The starting design was a nanobody modelled against a SnoaL-like domain-containing protein from Sphingomonadaceae, with CDR3 making most of the contact. All structures and binding outcomes here are computed predictions, and none comes from an experiment.

Target: MTVSGLTDREQIYDLKVRYGRAVDTYDTDLMRSCFTEGATWRYDPIGGEGQLMRGWDEFSIFWAQMQEPMQCTHQFTNFTFDIQGDDAAYSCLLLAQHWPRDADFAGGKVPLFTVGGRYDSRARRTKSGWRIYEHRETTLWECGEAGAIWGQSG

Starting nanobody: QVKLQQSGGGLVQPGGSLRLSCAASESIAGFYTMGWYRQAPGNQRELVATINYRGRLKYADSVKGRFTISRDNAKNTVYLQMNNLEPGDTAVYYCNLFVFLGYNDFKQYWGQGTQVTVSS

Numbering is sequential along each chain, not by an antibody scheme. In CDR3, Tyr103 sat among the target's Met66, His98, Phe113, Val115 and Trp150 and, like Asn104, hydrogen-bonded to Glu137. The binder's Phe98, Phe100 and Phe106 covered neighbouring surface, while its framework leaned on the helix carrying Asp57 and Ile61. This design was the first reference.

## Mutant 1

The combination p.Phe98Leu + p.Asn104Ser + p.Asp105Ser was predicted to be severely damaging. The original residues had touched the target's Phe62, Gln65, Tyr43, Pro45 and Glu137. With all three made smaller, no reliable pose emerged, so the loss could not be traced to a particular contact.

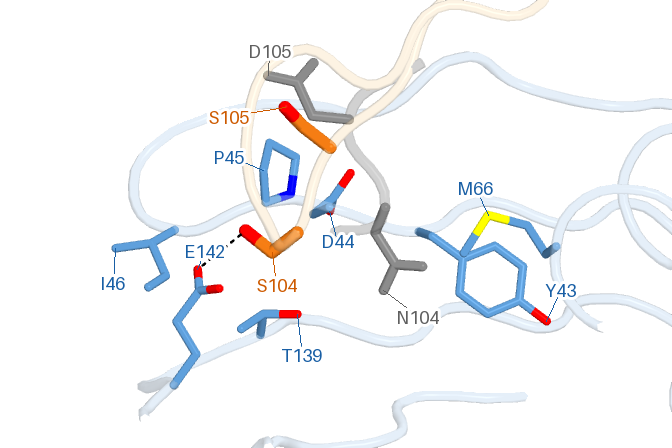
Close-up of p.Asn104Ser + p.Asp105Ser near Tyr43 and Pro45, with old side chains gray, new ones orange and target residues blue. Each close-up shows one of several predicted models, with close polar atoms joined by dashes; only those that persist from model to model count as bonds in the text.

## Mutant 2

On its own, p.Asn104Ile was predicted to be tolerated. Isoleucine kept the contact with the target's Tyr43 but lost Pro45 and the hydrogen bond to Glu137. The pose shifted, and the binder's Arg56 gained a salt bridge to Glu68, perhaps in compensation. The reference stood.

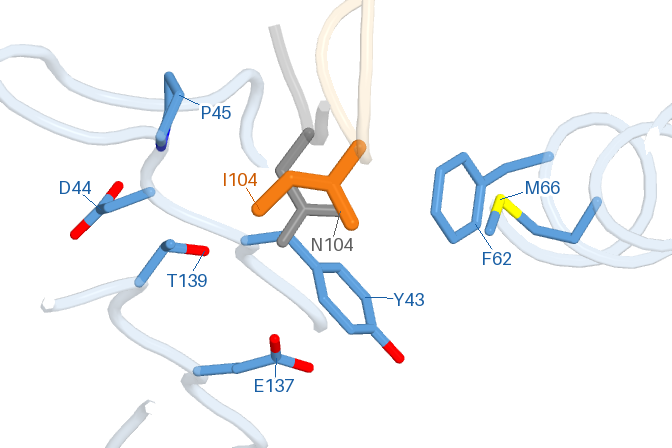
Position 104 in p.Asn104Ile, with the target's Tyr43, Pro45 and Glu137.

## Mutant 3

With p.Phe100Glu, predicted affinity was lower. Phenylalanine had rested against the target's Met66 and Trp150, whereas glutamate only grazed Gln65. A carboxylate is probably a poor cover for that nonpolar patch, and the mutation was dropped.

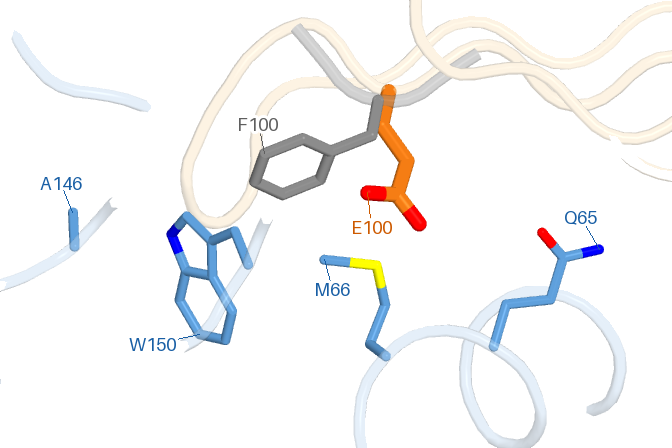
The p.Phe100Glu site beside the target's Gln65, Met66 and Trp150.

## Mutant 4

The mutation p.Gln108Trp was predicted to be advantageous. Glutamine had touched the target's Ile61 and made a backbone hydrogen bond to Gln51. Tryptophan spread across Met53, Glu58 and Ile61, and the extra surface buried by its indole probably explained the gain. This became the reference.

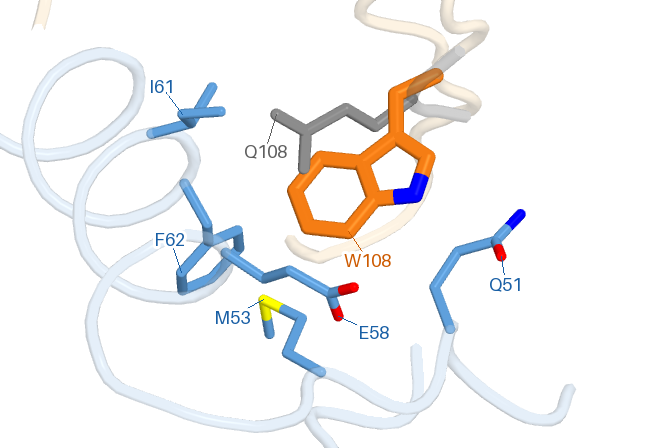
The p.Gln108Trp site with the target's Gln51, Met53, Glu58 and Ile61.

## Mutant 5

In CDR2, p.Arg56Lys left predicted affinity essentially unchanged. Arginine had no persistent partner in this pose, and lysine merely brushed the target's Glu68. The swap conserved the charge at an apparently peripheral site and was not kept.

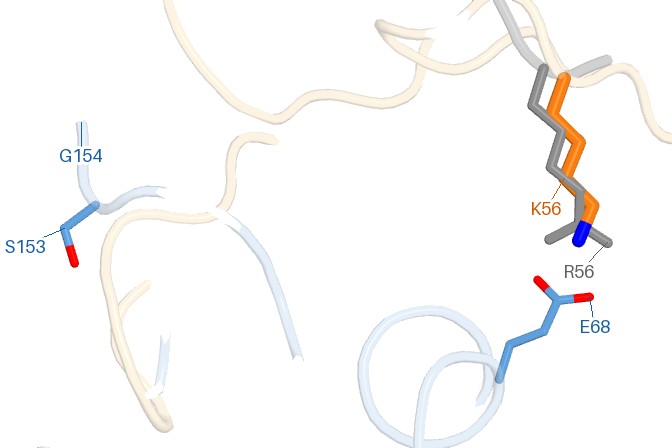
Position 56 in p.Arg56Lys, near the target's Glu68.

## Mutant 6

Predicted affinity was higher with p.Tyr53His. Histidine preserved tyrosine's hydrogen bond to the backbone of the target's Gly151 and also packed against that residue, while the binder's Arg54 reached Gln152. The smaller ring may have let CDR2 settle closer. The mutant replaced the reference.

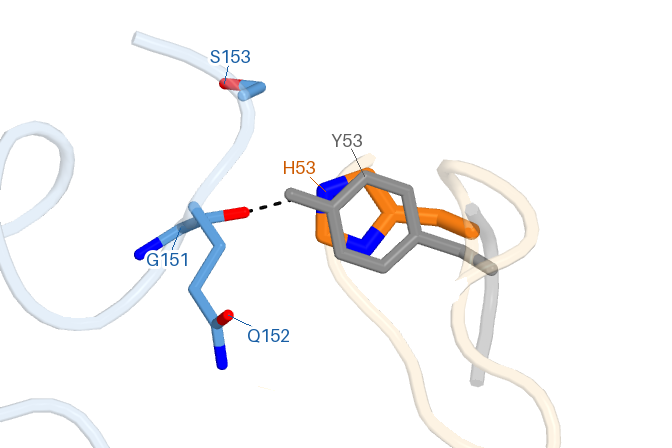
The p.Tyr53His site alongside the target's Gly151 and Gln152.

## Mutant 7

Together, p.Arg56Ser + p.Phe98Thr + p.Phe106Gln were predicted to be strongly damaging. Thr98 lost the target's Gln65, and Gln106 kept Phe62 but gave up Gln51 and Met53. Ser56 only skimmed Glu68, and the pose moved. Replacing two aromatic rings with polar groups was the likeliest cause, though no mutation was isolated. The reference stayed.

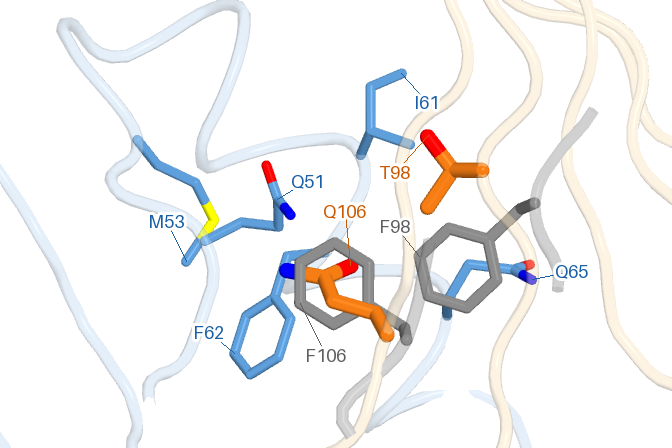
Close-up of p.Phe98Thr + p.Phe106Gln with the target's Met53, Phe62 and Gln65.

## Mutant 8

For p.Phe31Arg + p.Phe100Leu + p.Asp105Arg, predicted affinity was higher. The pose shifted, and CDR1 position 31 left the target's Gly147 and Gly151. Its arginine hydrogen-bonded to the side chain and backbone of Gln65, formed a salt bridge with Glu68 and lay against Pro69. Leu100 still covered Met66 and Trp150 and added Gln65. Arg105 kept Pro45 and gained a hydrogen bond to the Ile46 backbone.

The binder's Tyr32 and Tyr37 also found hydrogen bonds to Gln65 and Asp57, respectively. Better polar pairing along this helix plausibly helped, but the credit belonged to the set, which was carried forward as the reference.

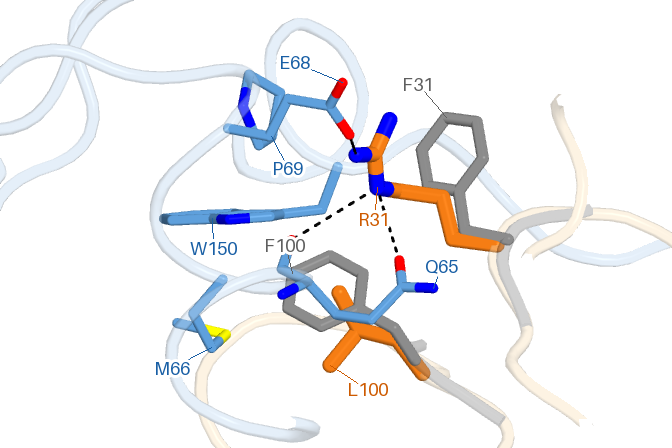
Close-up of p.Phe31Arg + p.Phe100Leu, the old binder laid onto the new pose, with the target's Gln65, Met66, Glu68 and Trp150.

## Mutant 9

The set p.Tyr32Ile + p.Arg54His + p.Leu101Gly lowered predicted affinity sharply. Position 32 lost its backbone hydrogen bond to the target's Gln65, as did neighbouring Arg31 its hydrogen bonds to that residue. Positions 54 and 101 gave up only glancing contacts with Glu68 and Ser153. Altered loop shape may have mattered more than those direct contacts. The set was discarded.

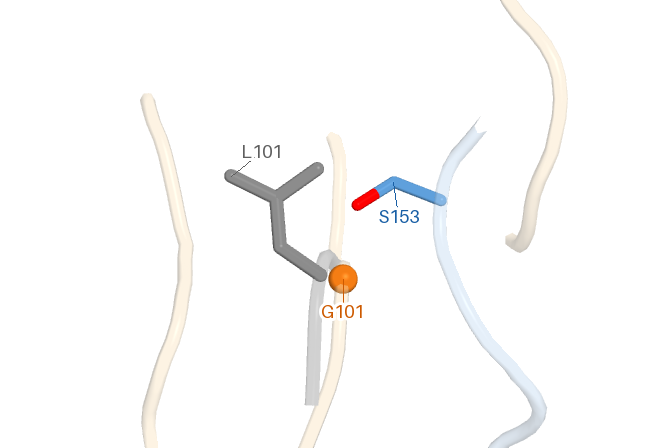
Position 101 in p.Leu101Gly, near the target's Ser153.

## Mutant 10

A large fall in predicted affinity followed p.Arg31Phe + p.Tyr103His + p.Arg105Tyr. Phe31 could not reproduce arginine's polar links to the target's Gln65 and Glu68. His103 still met His98, Phe113 and Val115 but lost Met66, Trp150 and Glu137, presumably for lack of reach. Tyr105 held Pro45 without the Ile46 hydrogen bond. The pose shifted too, leaving the blame undivided and the reference in place.

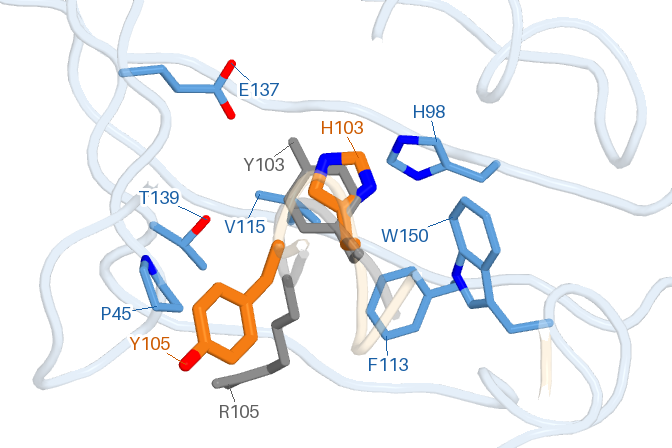
Close-up of p.Tyr103His + p.Arg105Tyr with the target's Pro45, His98, Phe113, Val115 and Glu137.

## Mutant 11

The combination p.Tyr32Leu + p.Leu100Arg + p.Arg105Ser was predicted to be heavily damaging. Arg100 stayed on the target's Met66 and Trp150 and even paired with Glu68, but the pose moved. Leu32 lost Gln65, the binder's Arg31 lost its bonds there, and Ser105 retained only Pro45. The new salt bridge apparently could not offset these losses, and nothing was kept.

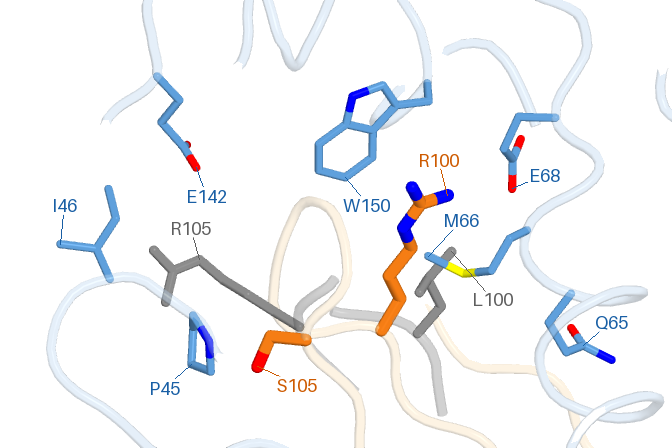
Close-up of p.Leu100Arg + p.Arg105Ser with the target's Pro45, Ile46, Met66, Glu68 and Trp150.

## Mutant 12

By itself, p.Arg105Leu was predicted to be tolerated. Leucine kept the packing on the target's Pro45 and lost the hydrogen bond to Ile46, suggesting that neither this bond nor the positive charge was essential. The reference retained arginine.

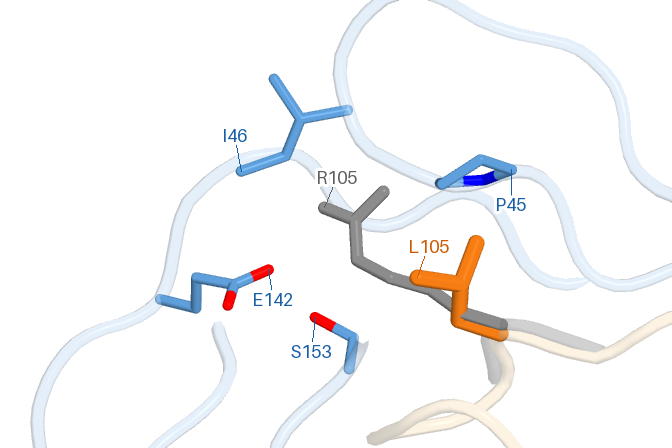
The p.Arg105Leu site beside the target's Pro45 and Ile46.

## Mutant 13

Predicted affinity was lower for p.Arg54Tyr. Arginine had only a fleeting contact with the target's Glu68, and tyrosine had no stable partner. Removing a positive charge near that glutamate may have hurt, but the contacts did not really explain the result. Arg54 stayed.

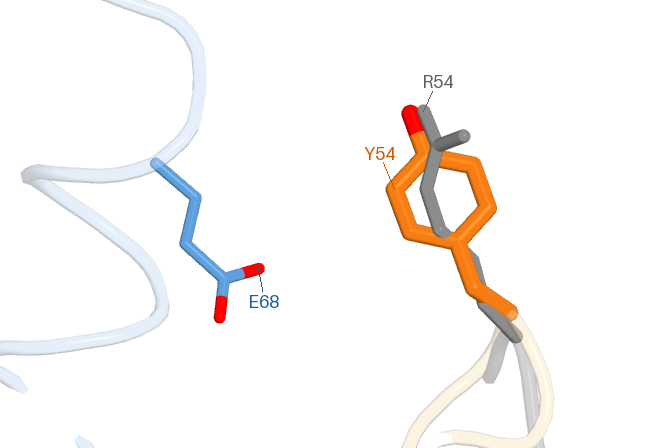
Position 54 in p.Arg54Tyr, with the target's Glu68.

## Mutant 14

In CDR1, p.Ala29His was predicted to be neutral. Neither side chain engaged the target consistently, as expected for a position outside the interface, and the reference was unchanged.

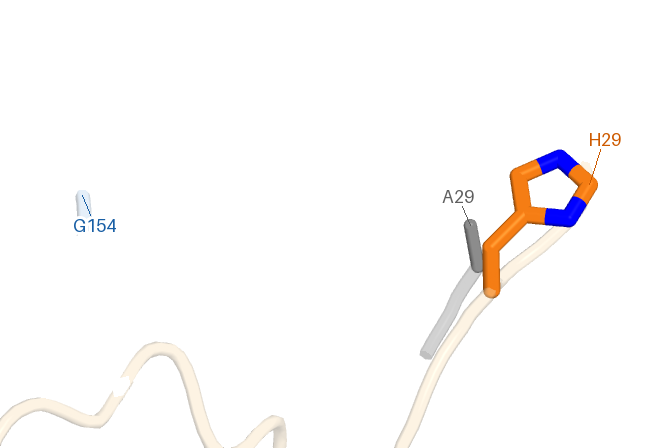
The p.Ala29His site and the target's Gly154.

## Mutant 15

With p.Arg31Ser + p.Arg56Leu + p.Lys107Tyr, predicted affinity was much lower. Ser31 hydrogen-bonded to the backbone of the target's Trp150 but abandoned Gln65, Glu68 and Pro69. Leu56 lost the salt bridge that Arg56 made with Glu68 in the reference pose. Tyr107, like lysine, hardly reached Gln51. Removing both arginines from Glu68 was a plausible cause, although neither loss was tested alone. The mutant was dropped.

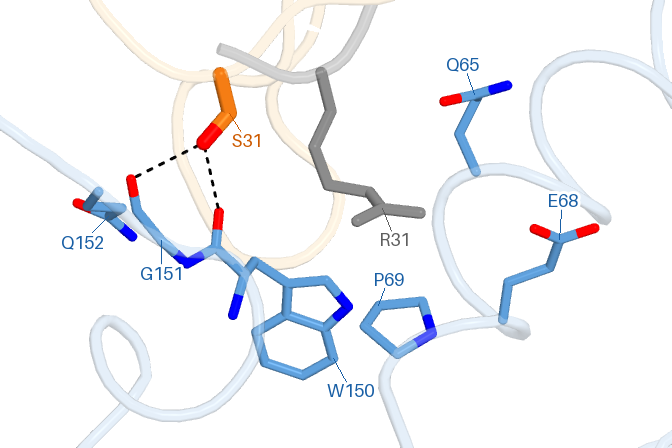
Position 31 in p.Arg31Ser, with the target's Gln65, Glu68, Pro69 and Trp150.

## The final design

The best design was mutant 8, carrying p.Phe31Arg + p.Tyr53His + p.Phe100Leu + p.Asp105Arg + p.Gln108Trp. Its predicted affinity was far higher than the starting design's, and its interface was modelled with confidence. In this pose, His53 hydrogen-bonded to the target's Gln65 instead of Gly151.

Final nanobody: QVKLQQSGGGLVQPGGSLRLSCAASESIAGRYTMGWYRQAPGNQRELVATINHRGRLKYADSVKGRFTISRDNAKNTVYLQMNNLEPGDTAVYYCNLFVLLGYNRFKWYWGQGTQVTVSS

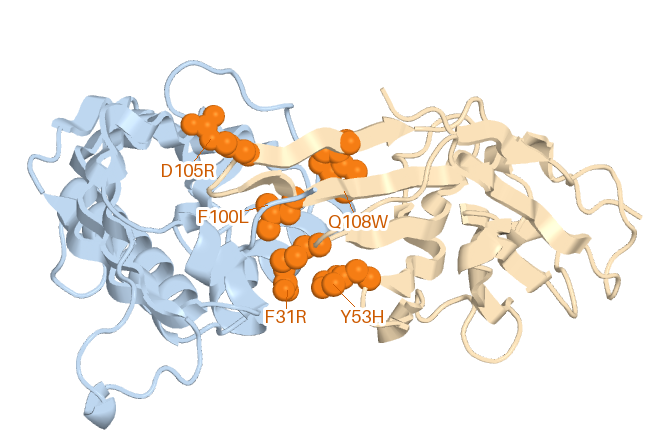
The whole final complex, with the target pale blue, the binder pale orange and side chains that differ from the start as orange spheres.

## What this target wants

The predictions favored a hydrophobic CDR3 core. That meant tyrosine at binder position 103, reaching the target's Glu137, phenylalanines at 98 and 106 against Phe62, and leucine or phenylalanine at 100 over Met66 and Trp150. Tryptophan at 108, covering Met53 and Ile61, helped on its own.

Around that core, they favored polar partners for the target's Gln65 and Glu68, supplied by the binder's Arg31, Tyr32 backbone, His53 and Arg56, with Arg54 nearby. Of these, only His53 and Arg54 were supported by single mutations. Binder positions 29, 104 and 105 accepted histidine, isoleucine and leucine, respectively.

The predictions argued against glutamate at 100 and tyrosine at 54. With less certainty, because the mutations came in groups, they also disfavored shrinking the aromatics at 98, 103 and 106, replacing Tyr32, or stripping arginines from around the target's Glu68.